Tuning a nanobody against Rof

The starting design was a nanobody that sat against Rof, a transcriptional antiterminator from a Gammaproteobacteria bacterium, mainly through its CDR2 and CDR3 loops and nearby framework. All structures here were modeled, and the effects on binding are estimates that have not been tested experimentally.

Target sequence: MGSEYESIDCSTYSEYELAIIWRQRLRLRWRDEDDLDHLEIVRPMDLETLRGEEFLIAQTASKERLRVRLDHILQAITLPEEAPENHSERHQ

Starting nanobody: EVKLVESGGGLVQPGGSLRLSCAASGSTNIPNTMGWYRQTPGKQRDLVADISIDGLITYGDSVKGRFTISRDNTKNTVYLQMNSLKPEDTAVYYCYGQLSLLASYWGQGTQVTVSS

A model of the two together, with the target as the first chain:
């Protein structure tokens, strides 16, 4: 059994919701229940809540389903889909 | 507003070294994660290296052992020391910074060419 769940920030949760809507590729680093670190490029698909614990559902590049408890995510980095053609559009 | 300013690119012979710099201007804080991607024509951008504010570093597989990323918080600047350069390292190198999951900034890119 993993550790007790600790809720993440509402603002970070909302960013996962938006990443799912936009199908943003993420470089995701997380620690599994055996205390092993993983690093994968994923597309987030959904958020689930089960018995008060919250999970990110994502798909790996090989199309495997990944289910990660949100408080076990160590880092999530949004990746570009393509190089920008006009860099000025990225200075928002 | 955060603006990323890159420097240090150029032409170098195989086996040579270059040091890239990227400064976040207009702010005393640097983004949570900063680093570098590179791109050759017709290919997607590939991670070269990034470093988080907590010191978590990730390197791309093709550069491990040859490149070193570091940061200077007093200058809001990250550096990429590139050693043992190979022709396959030829690319446009883009500085990258992320304040939050959905707030990212990119530099204009600097050309690195490794050629005899």
């Amino acid at each position: 059994m993993g550790s007790e769940y600790e809720s993440i920030d509402c603002s970070t949760y909302s960013e996962y919701e938006l990443a799912i809507i936009w199908r943003q590729r993420l470089r995701l680093r997380w620690r599994d229940e055996d205390d092993l670190d993983h690093l994968e490029i994923v597309r987030p698909m959904d958020l689930e809540t089960l018995r008060g614990e919250e999970f990110l559902i994502a798909q790996t590049a090989s199309k495997e389903r990944l289910r990660v408890r949100l408080d076990h995510i160590l880092q999530a980095i949004t990746l570009p889909e393509e190089a920008p053609e006009n860099h000025s559009e990225r200075h928002q | 507003e955060v603006k990323l300013v890159e420097s240090g690119g150029g032409l170098v012979q195989p086996g040579g070294s270059l040091r890239l710099s990227c400064a976040a201007s207009g702010s005393t804080n640097i983004p949570n994660t900063m680093g570098w991607y590179r791109q050759t024509p017709g290919k997607q951008r590939d991670l070269v290296a990034d470093i988080s504010i907590d010191g978590l570093i990730t390197y791309g597989d093709s550069v491990k052992g040859r490149f070193t990323i570091s940061r200077d918080n007093t200058k809001n600047t990250v550096y990429l020391q590139m050693n043992s350069l190979k022709p396959e390292d030829t690319a446009v190198y883009y500085c990258y910074g992320q304040l939050s999951l959905l707030a990212s900034y990119w530099g204009q890119g600097t050309q690195v060419t490794v050629s005899s």

Residues are numbered sequentially along each chain, not by an antibody scheme. In CDR3, Ser100, Leu101 and Leu102 met the target helix around Glu15, while Tyr96 and Gln98 leaned on Ile77 in a target strand. In CDR2, Asp50, Leu56 and Thr58 faced Rof's Arg27 and Arg29. Framework residues Arg45 and Trp106 reached the target loop around Pro80. Each step tried one or more swaps on the baseline, the best design so far.

The first step was Leu56→Phe + Leu101→Phe, and what it did was reduce predicted binding. Leu56 had rested on the target's Arg29 and Gln75, and Leu101 on its Glu15, Tyr16 and Ala76. With the larger rings, the nanobody could not be placed reliably. Crowding is plausible, but neither swap can be singled out.

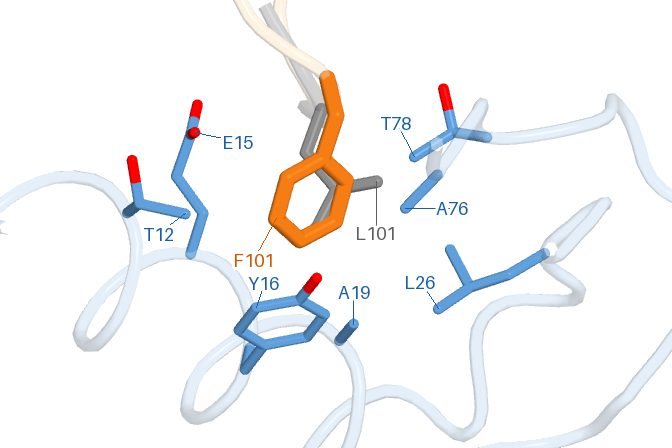
Leu101→Phe, with the old side chain gray, the new one orange and target residues, including Glu15, Tyr16 and Ala76, blue. Dashes in these pictures mark polar contacts in a single prediction; a bond that most other predictions lack is treated as absent in the text.

Once Gln98→Tyr was made, the modeled interaction stayed about as strong as before. The tyrosine kept glutamine's contact with Rof's Ile77 and added a hydrogen bond to the target backbone at Thr78. Other contacts came and went, with the binder's Tyr96 leaving that same isoleucine, so gains and losses may have canceled. The starting design remained the baseline.

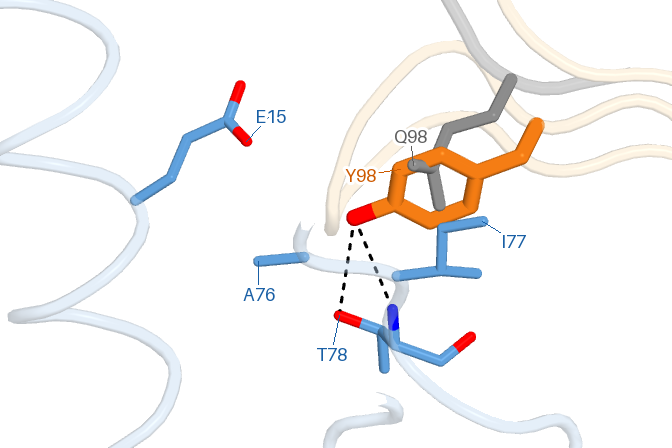
Gln98→Tyr beside the target's Ala76, Ile77 and Thr78.

Set against the baseline, Asp50→Trp + Ser100→Tyr was predicted to bind far worse. Asp50 had formed a salt bridge with Rof's Arg27, and Ser100 a hydrogen bond with Rof's Glu15. No dependable binding arrangement emerged. Replacing small polar partners of charged residues with bulky rings probably cost both fit and electrostatic attraction, though each swap's share is unknown.

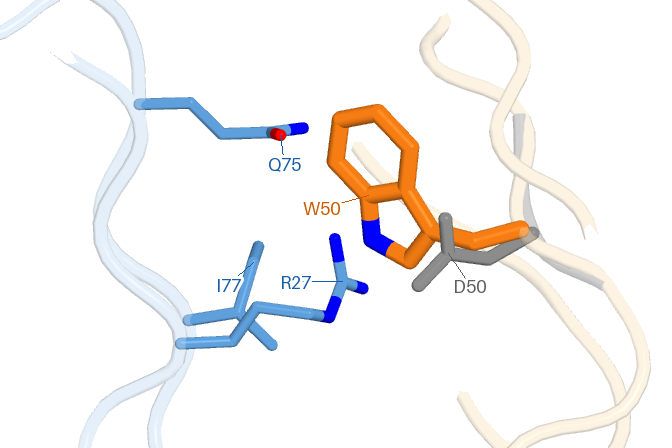
Asp50→Trp laid onto the earlier pose, near the target's Arg27, Gln75 and Ile77.

What Ser100→Asn did, basically, was leave predicted binding as it was. Asparagine still touched the target's Glu15 but lacked serine's hydrogen bond, while the binder's Leu101 picked up Rof's Ile77. That hydrogen bond therefore seemed replaceable, at least with a modest polar side chain in place. The swap was not kept.

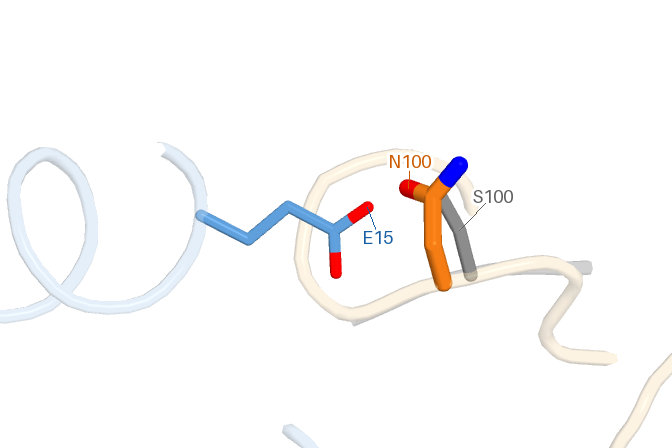
Ser100→Asn next to the target's Glu15.

With Tyr96→Asp in place, the computed strength of the interaction was preserved. Tyrosine had lain against Rof's Ile77 and hydrogen-bonded to the target backbone at Thr78, whereas aspartate found no lasting partner. The binder's Tyr37 gained contact with Rof's Leu79, which may have compensated. The ring at position 96 looked dispensable, but the baseline stayed unchanged.

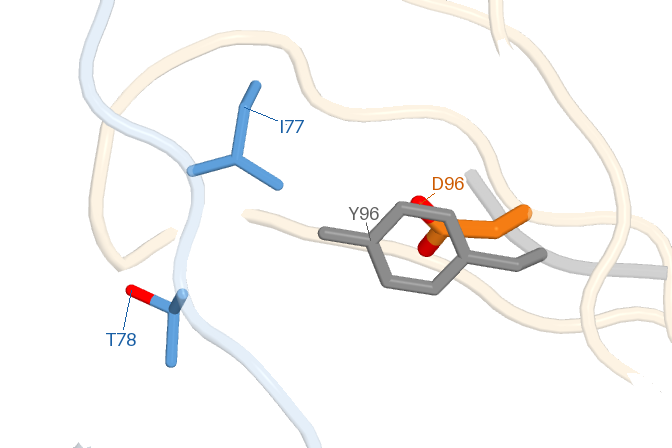
Tyr96→Asp with the target's Ile77 and Thr78.

The Gln98→Arg variant was compared with the baseline, and its predicted binding was far inferior. Glutamine had sat against the target's Ile77, and arginine left no trustworthy complex to inspect. Since tyrosine had been tolerated here, size alone seems a poor explanation. A positive charge beside a hydrophobic patch is the likelier problem.

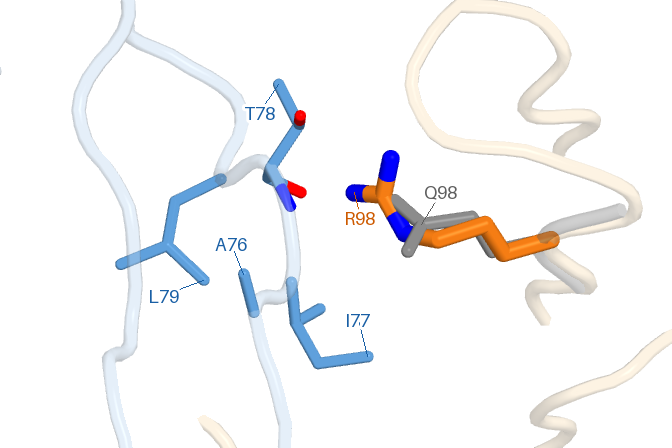
Gln98→Arg laid onto the earlier pose, beside target residues Ala76 through Leu79.

What Leu101→Ile did was boost predicted binding. Isoleucine kept the contacts with the target's Glu15, Tyr16 and Ala76 and the backbone hydrogen bond to its Thr78, and the residue's backbone now bonded to that glutamate too. Elsewhere, Rof's Arg27 gained a hydrogen bond from the binder's Tyr96 and lost contact with the binder's Thr58. Isoleucine branches closer to the backbone than leucine, which may have steadied the loop. This became the baseline.

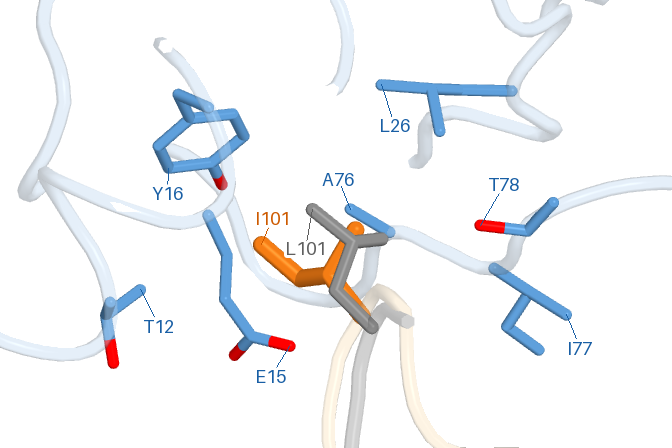
Leu101→Ile among the target's Glu15, Tyr16, Ala76 and Thr78.

Once Gln98→Tyr + Ser104→Tyr was made, the modeled interaction was greatly strengthened. Ser104 had lacked a steady partner, but Tyr104 lay against Rof's Thr78 and Pro80, and aromatic rings often pair well with proline. Tyr98 covered the target's Ile77 and Thr78 and hydrogen-bonded to the latter's backbone.

The binder's Arg45 also gained hydrogen bonds to the target backbone at Pro80 and Glu81, and the backbone of its Ile57 bonded to Rof's Arg29, although its Tyr96 and Ile101 gave up some hydrogen bonding. Tyr98 alone had been neutral in the starting design, so the gain may have come from Tyr104 or from the combination. Both tyrosines joined Ile101 in the baseline.

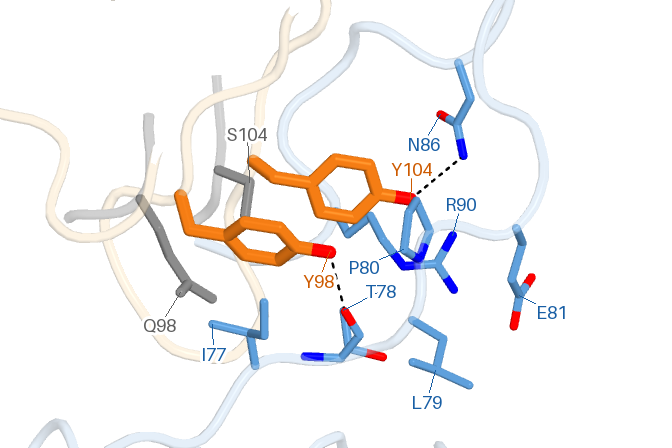
Gln98→Tyr + Ser104→Tyr along the target's Ile77, Thr78, Pro80 and Glu81.

Against this new baseline, Ser100→Arg was inferior in predicted binding. Arginine stretched along Rof's Ser11, Thr12 and Glu15, but it lost serine's hydrogen bond to the glutamate and formed no salt bridge in return. Asparagine had shed that bond harmlessly, so the cost more likely came from accommodating a long, charged side chain.

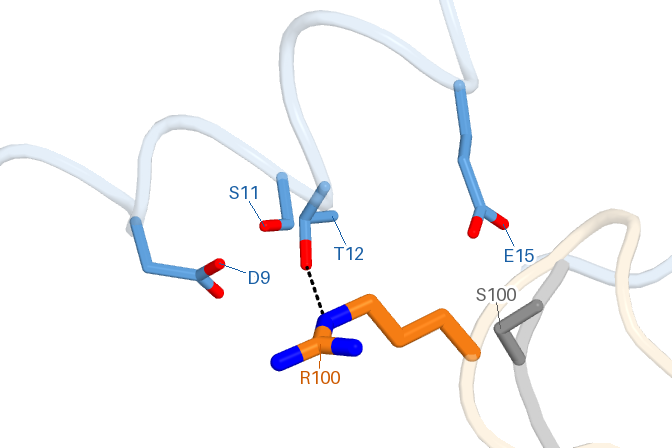
Ser100→Arg near the target's Asp9, Ser11, Thr12 and Glu15.

The effect of Thr58→Gln was to cut predicted binding sharply. Threonine had touched the target's Arg27 and hydrogen-bonded to its Arg29, and the variant had no convincing placement. Glutamine can form hydrogen bonds too, but its polar group sits farther out, so a short side chain may suit the spacing here.

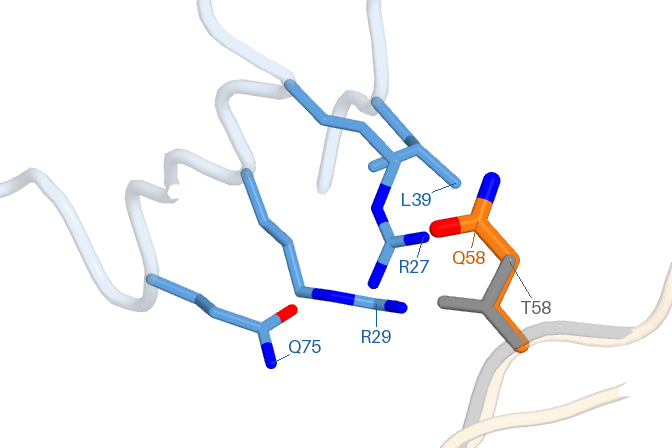
Thr58→Gln laid onto the earlier pose, by the target's Arg27, Arg29 and Leu39.

After Tyr104→Arg, the computed interaction was severely undermined. The ring that had rested on Rof's Thr78 and Pro80 was gone, and how the variant would sit was uncertain. This lone swap suggested that Tyr104 mattered, probably by offering a broad, rigid face that a flexible, charged chain could not replace.

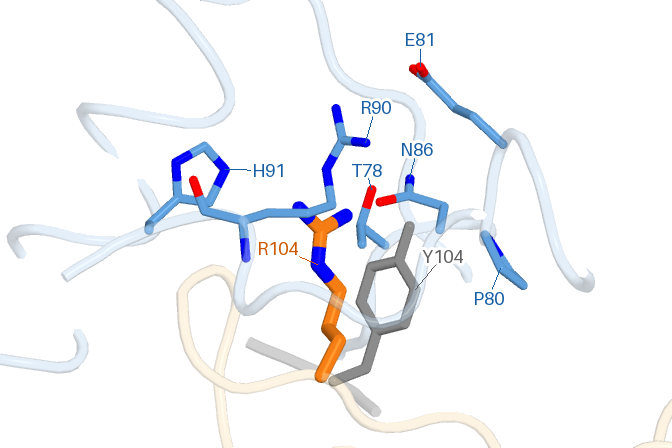
Tyr104→Arg laid onto the earlier pose, near the target's Thr78, Pro80 and Arg90.

When Asp50→Asn + Leu56→Phe was set against the baseline, its expected binding was far inferior. Asparagine removed the charge that paired with Rof's Arg27, while phenylalanine enlarged the side chain resting on Rof's Arg29. No reliable structure resulted. The salt bridge is a natural suspect, but the phenylalanine could have contributed as well.

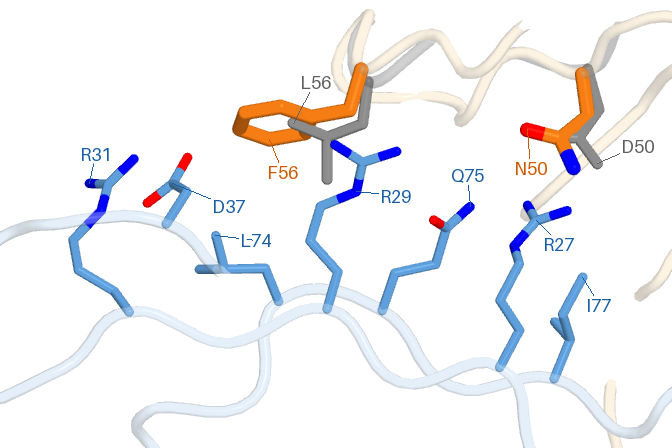
Asp50→Asn + Leu56→Phe laid onto the earlier pose, with the target's Arg27, Arg29 and Gln75.

What Leu102→Ile + Ala103→Tyr did, in the end, was leave predicted binding about level. Ile102 kept leucine's contacts with the target's Glu15, Leu18, Trp22 and Thr78. Tyr103 reached Rof's Glu15 and Gln92, where alanine had only grazed the surface, but the binder's Tyr104 slipped off the target's Thr78. The extra ring seemed to trade one contact for another, and neither swap was kept.

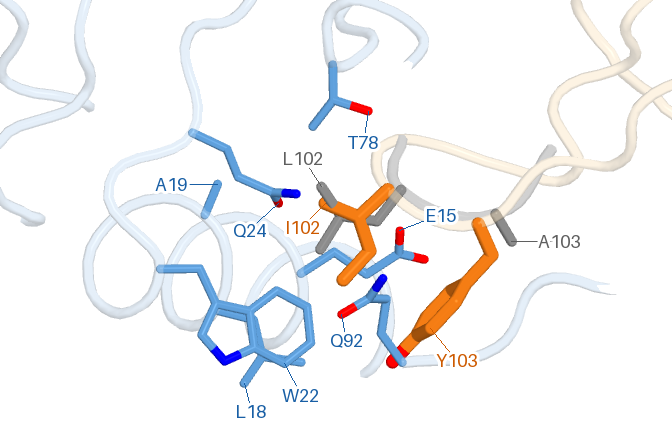
Leu102→Ile + Ala103→Tyr with the target's Glu15, Leu18, Trp22 and Gln92.

Once Leu56→Phe + Tyr98→Ser was made, the modeled interaction was much weaker. Phe56 still lay on Rof's Arg29, but Ser98 merely brushed the target's Ile77 and lost tyrosine's hold on its Thr78. The nanobody shifted, and its Arg45 and Ile57 lost their hydrogen bonds to the target. Removing the tyrosine may have taken away a support, though Phe56 cannot be cleared.

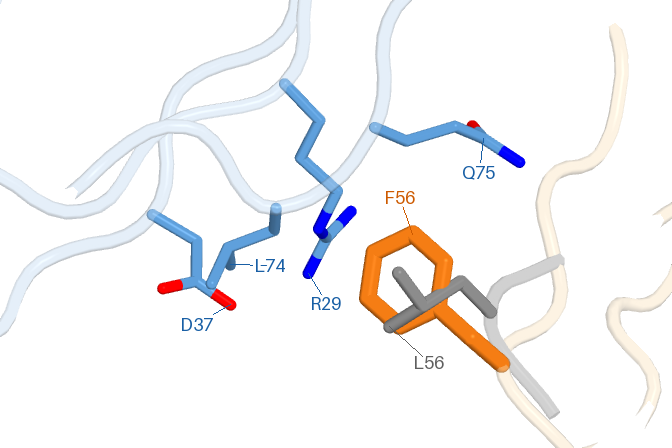
Leu56→Phe beside the target's Arg29, Asp37, Leu74 and Gln75.

Compared with the baseline, Leu102→Ala + Ala103→Asn was predicted to bind far more weakly. Ala102 kept only Rof's Trp22, giving up the target's Leu18, Thr78 and Glu15, including the backbone hydrogen bond to that glutamate. Asn103 just skimmed Rof's Ser88. Lost hydrophobic bulk against the helix is a reasonable explanation, although the swaps were not separated.

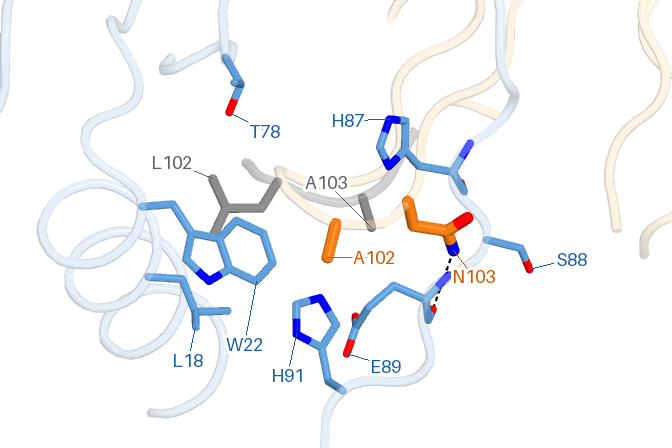
Leu102→Ala + Ala103→Asn near the target's Leu18, Trp22, Thr78 and Ser88.

What Ile101→Leu + Ala103→Ser did was lower predicted binding steeply. Leucine kept most of isoleucine's contacts, exchanging Rof's Ile77 for its Leu26, and serine, like alanine, hardly met the target. Elsewhere, the binder's Leu102 left Rof's Trp22, and the binder's Arg45 lost its bonds to the target loop. The direction agreed with the earlier preference for isoleucine, but the local contacts did not explain so large a drop.

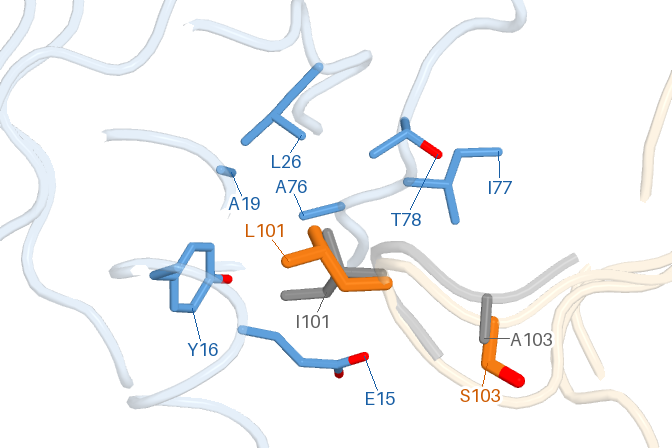
Ile101→Leu + Ala103→Ser with the target's Glu15, Tyr16, Leu26 and Ile77.

With Leu102→Arg, the computed interaction was badly undermined. Leucine had nestled against Rof's Leu18 and Trp22, and the arginine variant found no clear way to sit on the target. The target's nearby Glu15 might look inviting for a positive charge, but this position appeared to need a hydrophobic side chain of about leucine's size.

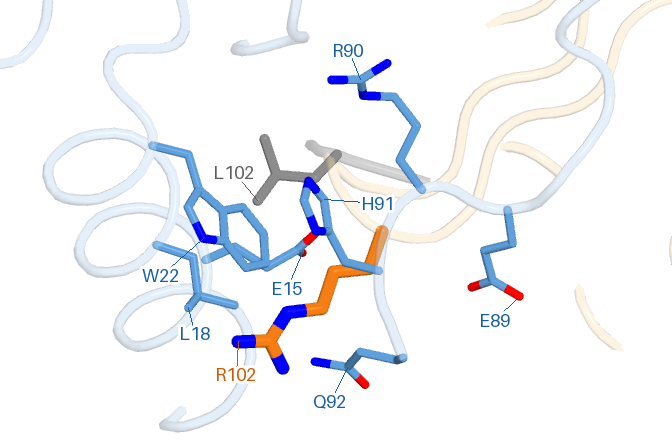
Leu102→Arg laid onto the earlier pose, by the target's Glu15, Leu18 and Trp22.

The Tyr98→Gln + Ile101→Leu variant was set against the baseline, and its predicted binding was far inferior. Gln98 still touched Rof's Ile77 but no longer held its Thr78, and the backbone of Leu101 lost the hydrogen bond to Rof's Glu15. The binder's Thr33 and Arg45 lost hydrogen bonds too. Tyr104 was the only change left from the start, so it apparently could not sustain the improvement alone.

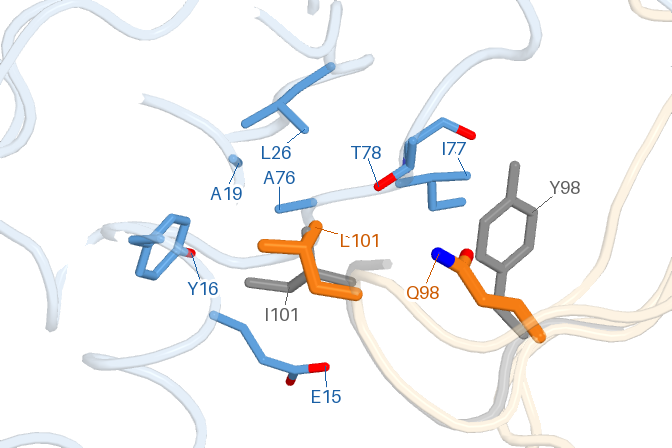
Tyr98→Gln + Ile101→Leu among the target's Glu15, Tyr16, Ile77 and Thr78.

What Tyr96→Leu did was improve predicted binding. By now the tyrosine only grazed Rof's Arg27, whereas leucine settled against Rof's Pro80. The binder's Arg45 exchanged its bonds to the target's Pro80 and Glu81 for contact and a backbone hydrogen bond with neighboring Glu82, and the binder's Trp106 bonded to the target backbone at Glu81. A compact hydrophobic side chain may have let this target loop fit more snugly. The swap was kept.

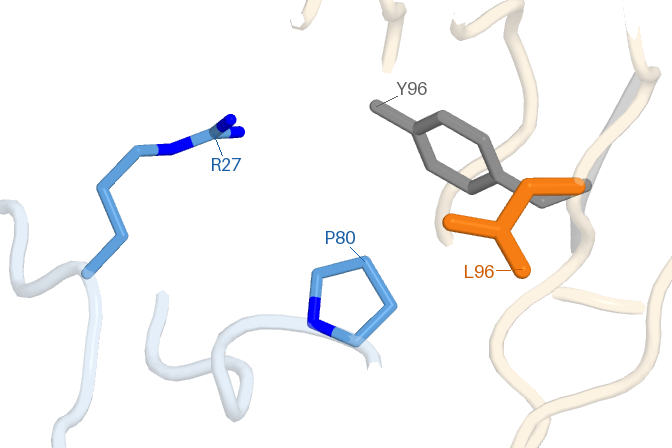
Tyr96→Leu with the target's Arg27 and Pro80.

The best design overall thus carried Tyr96→Leu + Gln98→Tyr + Leu101→Ile + Ser104→Tyr. It was predicted to bind far better than the starting nanobody, and its interface was modeled with confidence.

Final nanobody: EVKLVESGGGLVQPGGSLRLSCAASGSTNIPNTMGWYRQTPGKQRDLVADISIDGLITYGDSVKGRFTISRDNTKNTVYLQMNSLKPEDTAVYYCLGYLSILAYYWGQGTQVTVSS

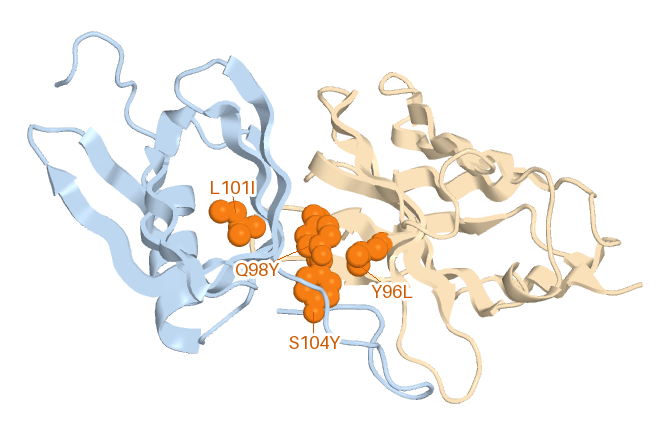
The whole final complex, with Rof pale blue, the nanobody pale orange and the side chains that differ from the start as orange spheres.

For this face of Rof, the predictions favor a CDR3 that fits hydrophobic side chains against the helix while its backbone hydrogen-bonds to the target's Glu15 and Thr78. That means isoleucine at binder position 101 and leucine, or probably isoleucine, at 102. Along the target stretch from Ile77 to Pro80, they favor tyrosines together at binder positions 98 and 104, with leucine at 96 and support from the framework's Arg45 and Trp106. Opposite Rof's Arg27 and Arg29, they favor keeping the binder's short, polar Thr58 and, on the less direct evidence of paired swaps, its acidic Asp50 and aliphatic Leu56. Binder position 100 seems best kept small and polar.

The predictions argue against arginine at binder positions 98, 100, 102 and 104, even with a target glutamate nearby. Combinations that shrank residue 98 or 102, removed the charge at 50, or put phenylalanine at 56 or 101 also lowered predicted binding and look best avoided.